How can a small helical protein cover a surface where greasy side chains lie among charges and exposed backbone groups? Burying nonpolar atoms is favorable, but polar groups stripped of water need new partners. The target posing this problem is a gene transfer agent family protein from Bradyrhizobium, and the binder is a 63-residue minibinder with two helices.

Target sequence: MGGNPLKGEVSFVGSDGESRKLSFSAEALFRLEEQLGKKMGAIEADMRDPEKFGLGVIRTMFWAGLLDLYPDLELKDVGRHFSRVDPVEACSLVVRAFNGAFGTLTEAAPAIPPEPGQTQ

Starting binder sequence: HRLRRITRREFERARDMIRSSIDSLEELAKRLGLDTPRVRREIRELRREAEELIRELREHVIP

Structure prediction before any mutation:
Amino acid sequence: MGGNPLKGEVSFVGSDGESRKLSFSAEALFRLEEQLGKKMGAIEADMRDPEKFGLGVIRTMFWAGLLDLYPDLELKDVGRHFSRVDPVEACSLVVRAFNGAFGTLTEAAPAIPPEPGQTQ
Amino acid sequence: HRLRRITRREFERARDMIRSSIDSLEELAKRLGLDTPRVRREIRELRREAEELIRELREHVIP
């Protein structure tokens, strides 16, 4: 029943009192790569580097983590969801959700292609 | 069940990434001047959760 809280979903309460989830599905990660213009390996390297892992990267990751709930959410609008949230809390939610996505490595291997579609 | 086993290398990369991201967050908090007792407690809790995840990943490493 309790389960692993880091199974790739992290709940938080939005400003309207509703529970929301951050989740880094394969689609969310593809969208994150597109938005940052970087492959996941480079994004991971940035996260390990305190000089590069700053609020801009965290905001973009927060945006990507909301896309399962809000597929049409634009990056410019994500600040409204955490503009009144403690910056450290927003960062910890993102880190917790992203690290929790490593828990999905033990599921059946996800189809890994970037967004499905035509190769051209 | 069809749980995917992971290699030792995959596990070590995940473990190092998980721990390093928390270290980076801690440094960011210090640079922002947010090194308060509450923030330190939040980071400590995040590390505890991270070590639980690492332990679970280790159980899925190919023997």

Every structure and outcome here is computed by comparing predicted complexes, and none is measured. Each design adds mutations to the best binder so far, called the working design. Residues belong to the binder unless marked as the target's.

## Design 1

Will R2P, L28Y and R31K let the binder engage the target more strongly? Yes, much more strongly in the prediction. On helix 1, L28 only grazes the target, whereas Y28 rests against target F53, G54 and C91 and hydrogen-bonds to the backbone of target L55. K31 forms a salt bridge to target E51 that R31 lacks, while loop position 2 stays peripheral. The helix contacts plausibly explain the gain, though no mutation is tested alone. All three enter the working design.

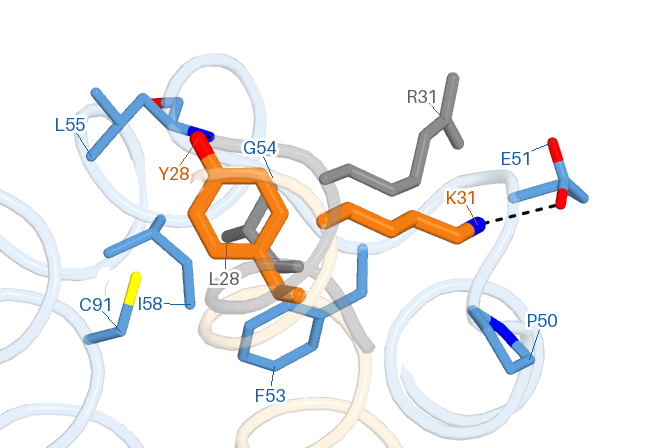
L28Y and R31K, with old side chains gray and new ones orange, near target E51, F53, L55 and C91 in blue. These views use one predicted model apiece and draw its polar contacts as dashes; the discussion ignores those that don't recur across predictions.

## Design 2

Relative to the working design, is the S24T, E56D variant a tighter or a looser binder? Much looser, by prediction. On helix 1, T24 keeps serine's hydrogen bonds to the backbone of target M47 and R48 and adds packing, but I18 loses its backbone hydrogen bond to target N99. On helix 2, D56 gives up faint contact with the target's N-terminus. Threonine's extra methyl may disturb how helix 1 sits.

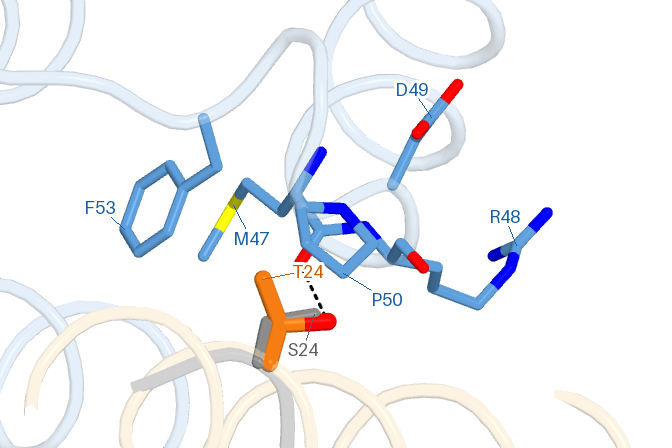
S24T beside target M47, R48, P50 and F53.

## Design 3

Is the Y28L, H60L variant predicted to bind more strongly? No, it appears to bind far more weakly. Leucine cannot offer Y28's side-chain hydrogen bonding, and H60L changes a helix 2 residue lying against target T106. The variant cannot be placed reliably, so the cause stays open.

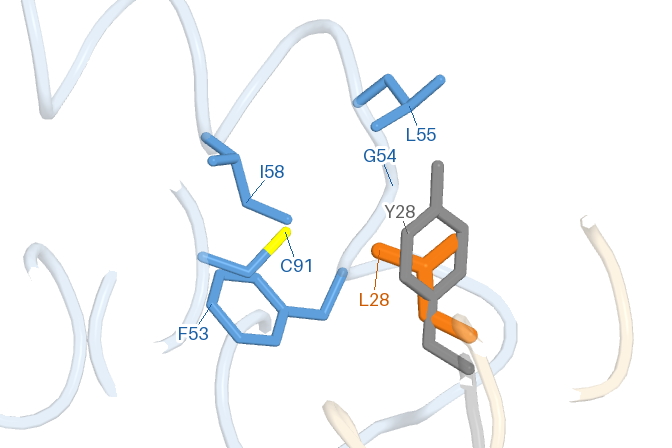
Y28L near target F53, G54, L55 and C91.

## Design 4

What consequence do R9Y and S21Y have for binding? Predicted binding becomes far weaker, with no dependable arrangement of the complex. Both sit on helix 1, where R9 has no lasting partner but S21 hydrogen-bonds to target N99. A bulky ring may not fit in that serine's place.

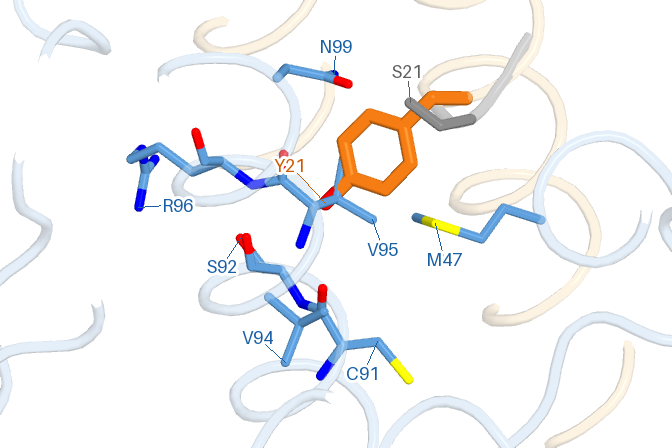
S21Y, laid onto the working design's pose, near target M47, V95 and N99.

## Design 5

Might the R13M, A50W, L53N variant be expected to bind more poorly? Yes, much poorer binding is expected. R13M removes the charge that pairs helix 1 with target E44. On helix 2, A50 makes no steady contact and L53 only brushes target N99, G100 and G103. Added bulk or polarity could unsettle that helix, but the new contacts are too uncertain to tell.

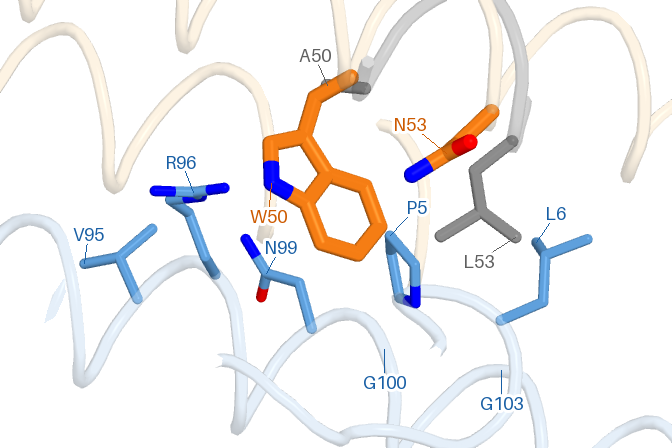
A50W and L53N near target L6, R96, N99 and G100.

## Design 6

Will E27I, V39F and L53I let the binder engage the target more strongly? No, far less strongly as modelled, and without a settled position. Beforehand, E27 on helix 1 meets target P50, V39 on helix 2 meets target V88, and L53 is marginal. Phenylalanine may overfill valine's space, and the beta-branched isoleucines may weaken the helices.

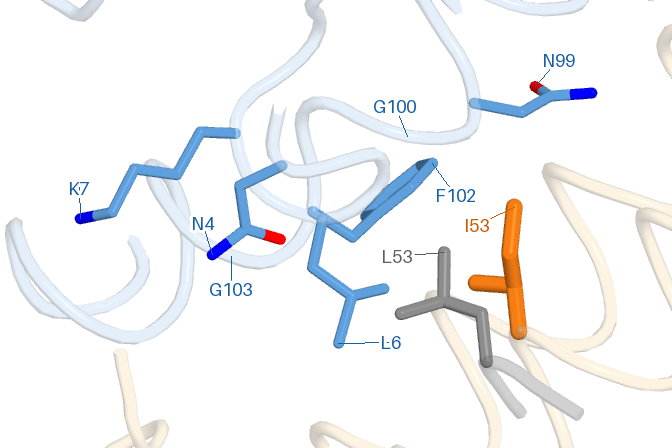
L53I near target L6, N99, G100 and G103.

## Design 7

Is the L25E, E49F variant a tighter or a looser binder than the working design? It is predicted to be far looser. No trustworthy pose emerges, but the old contacts suggest why. L25E puts charge where leucine covers target F53, C91 and S92, while E49F removes helix 2's salt bridge to target R96.

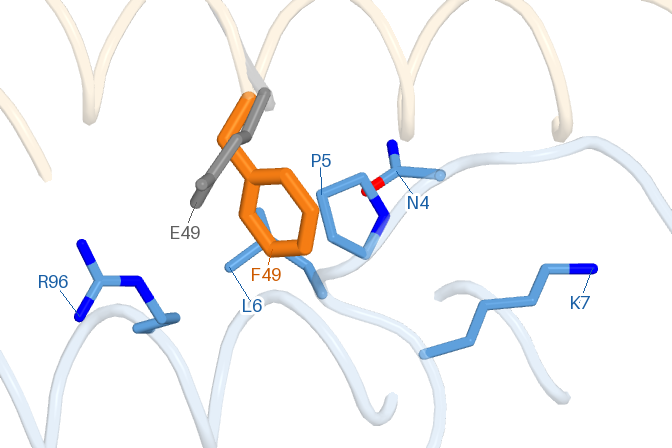
E49F, overlaid on the working design's pose, near target L6 and R96.

## Design 8

Is the R9L, S24M, L53F variant predicted to bind more strongly? No, it appears much weaker, and its placement is unresolved. R9 and L53 have little contact to lose, whereas S24 hydrogen-bonds to the target backbone. Methionine is longer and lacks a hydroxyl, making S24M a reasonable but unproven suspect.

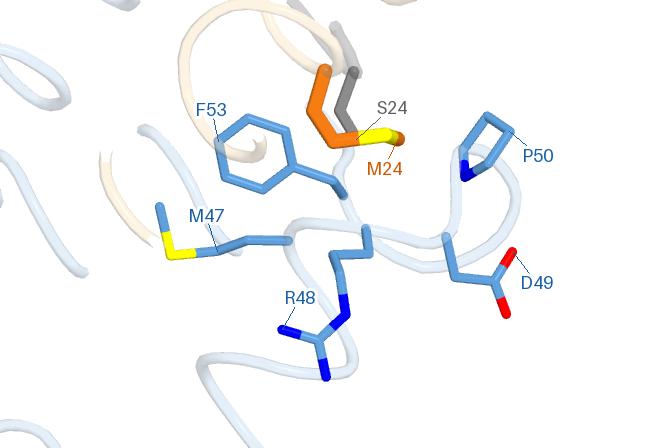
S24M beside target M47, R48, D49 and F53.

## Design 9

What do R38K and E56L do to binding? Computed binding becomes much weaker. On helix 2, R38 forms salt bridges with target D86 and E89, but K38 keeps only the one to D86. Position 56 trades faint contact with the target's N-terminus for a light touch on target P5. Losing arginine's broad, forked charged group is the likelier cost.

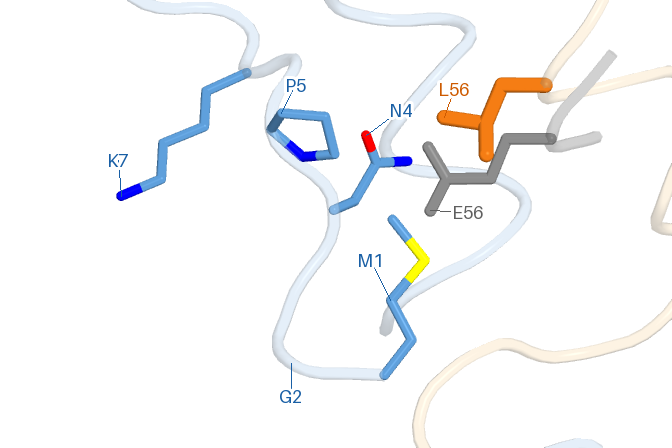
E56L near target M1, G2, N4 and P5.

## Design 10

Might the S24V, E56Q variant be expected to bind more poorly? Yes, far poorer binding is expected. V24 lies against target M47, R48, P50 and F53 but cannot make serine's hydrogen bonds. Q56 gains contact with target L6. The added packing apparently fails to repay the loss of polar partners for the target backbone.

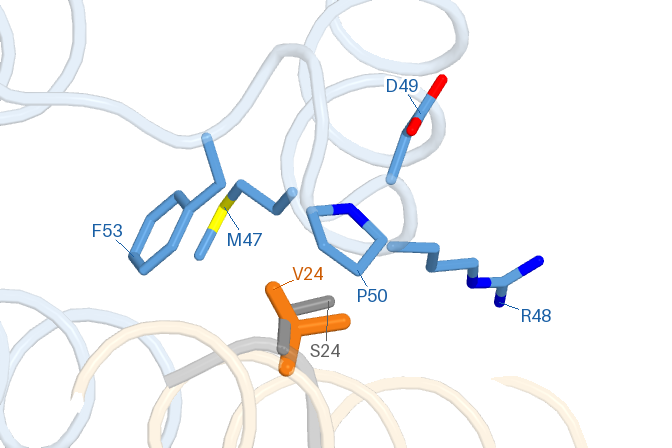
S24V beside target M47, R48, P50 and F53.

## Design 11

Will S20G, Y28L and H60L let the binder hold the target more strongly? No, the predicted hold is much weaker. On helix 1, G20 largely releases target R48, and L28 keeps only target C91 among tyrosine's partners. L60 still meets target T106, but L3 loses its packing there and R4 its backbone hydrogen bond. Loosening of that binder loop may contribute.

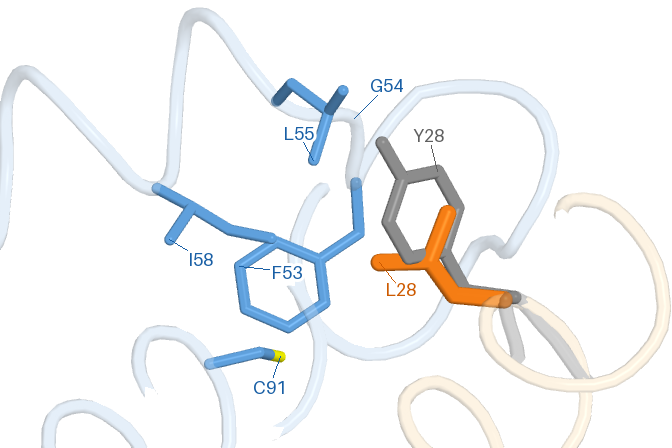
Y28L with target F53, G54, L55 and C91.

## Design 12

Relative to the working design, is the S20G, A29F variant a tighter or a looser binder? Tighter, by prediction. On helix 1, A29 hardly reaches target V88, whereas F29 covers target V88 and C91. Nearby, L25 shifts from target S92 to V95, while Y28 leaves target C91 and L34 leaves target V88. G20 again eases off target R48, and S24 gains a hydrogen bond to the backbone of target D49. Better nonpolar coverage and closer backbone pairing may both help. Both mutations are carried forward.

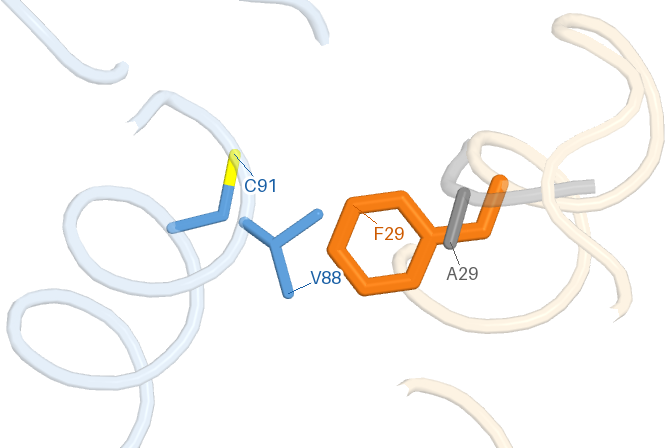
A29F beside target V88 and C91.

## Design 13

Is the L25K, E56D variant predicted to bind more strongly? No, it appears to bind more weakly. K25 keeps target C91 and hydrogen-bonds to target S92, but gives up leucine's contacts with target F53 and V95. S24 also loses its bond to target D49. Position 56 has no steady partner either way, so charge on a nonpolar patch is the likelier problem.

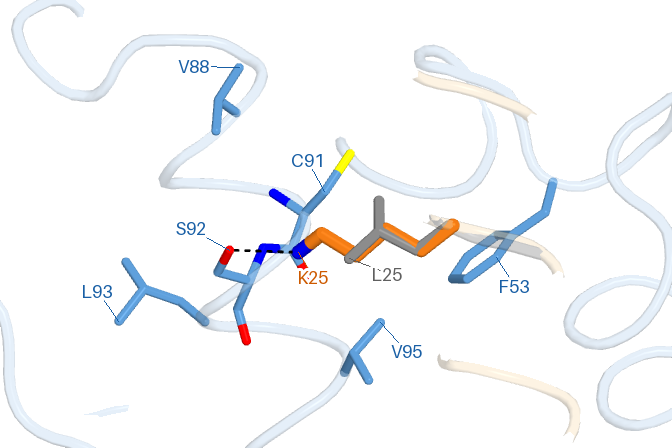
L25K among target F53, C91, S92 and V95.

## Design 14

What consequence do S24R and L25N have for binding? Modelled binding becomes far weaker, leaving no reliable new contacts to inspect. Arginine is probably too large for S24's niche along the backbone of target M47, R48 and D49. Polar asparagine also seems ill suited to replace leucine against target F53, C91 and V95.

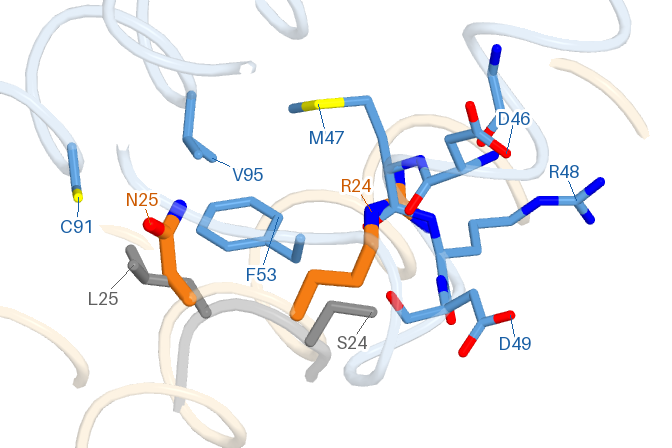
S24R and L25N, laid onto the working design's pose, near target M47, R48, F53 and V95.

## Design 15

Might the Y28L, E56L variant be expected to bind more poorly? No, it is expected to bind better. L56 reaches target L6, a nonpolar partner that E56 leaves unused. L28 retains only target G54, losing tyrosine's hydrogen bond, and L25 leaves target F53, but L32 now covers target L55. Both mutations appear earlier in losing combinations, so context seems to matter, and F29 may make tyrosine dispensable. Both join the working design.

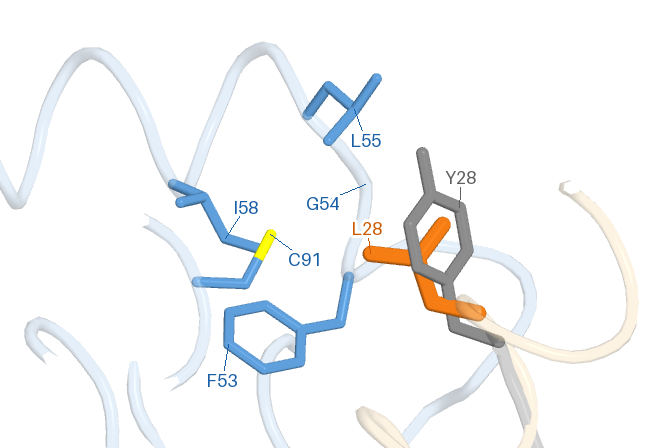
Y28L beside target F53, G54, L55 and I58.

## Design 16

Will L28Y and E49Y let the binder engage the target more strongly? No, less strongly in the prediction. Y28 regains packing with target F53 and L55 without the earlier hydrogen bond, and L32 loses target L55. Y49 touches target R96 and G100 but cannot form glutamate's salt bridge to that arginine, which may outweigh the added packing. Neither mutation is kept.

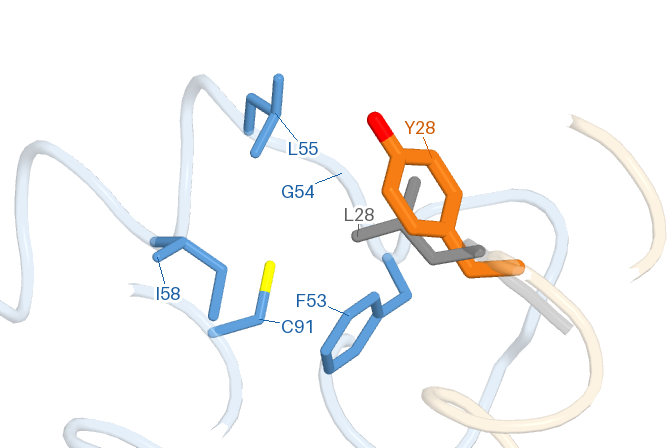
L28Y beside target F53, G54, L55 and C91.

## What the target favors

Design 15 ranks best, with predicted binding far stronger than the start's. It carries R2P, S20G, A29F, R31K and E56L, with leucine again at position 28.

Final binder sequence: HPLRRITRREFERARDMIRGSIDSLEELFKKLGLDTPRVRREIRELRREAEELIRLLREHVIP

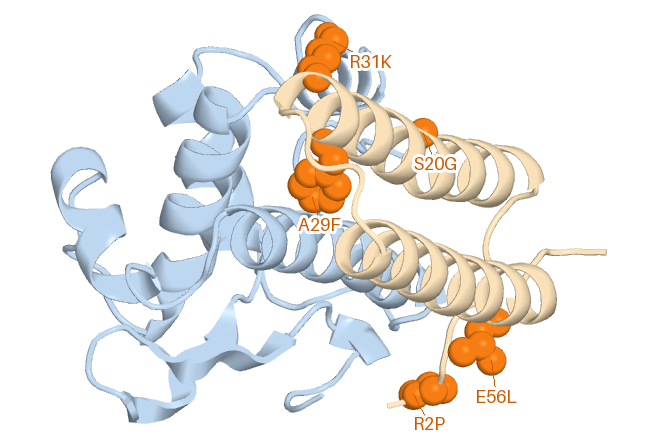
The final complex, with the target pale blue, the binder pale orange and side chains that differ from the start as orange spheres.

Because the mutations come in groups, preferences at single positions are inferences. The predictions favor nonpolar side chains over the target's greasy patches: L25 and F29 against target V88, C91 and V95, L32 against target L55, and L56 against target L6. Position 28 accepts leucine or tyrosine depending on context. A14, M17, I18 and L57 surround target F102, and R4 pairs with the backbone around target T106, though none of these is varied.

Around this packing, the predictions favor small hydrogen-bonding residues, with S21 at target N99 and S24 along the backbone from target M47 to D49. They also favor complementary charges: K31 with target E51, R38 with target D86, and E49 with target R96. They disfavor combinations that enlarge S21, S24 or V39, put a polar or charged residue at position 25, or replace R38, E49 or H60, even where the new side chain touches more of the target.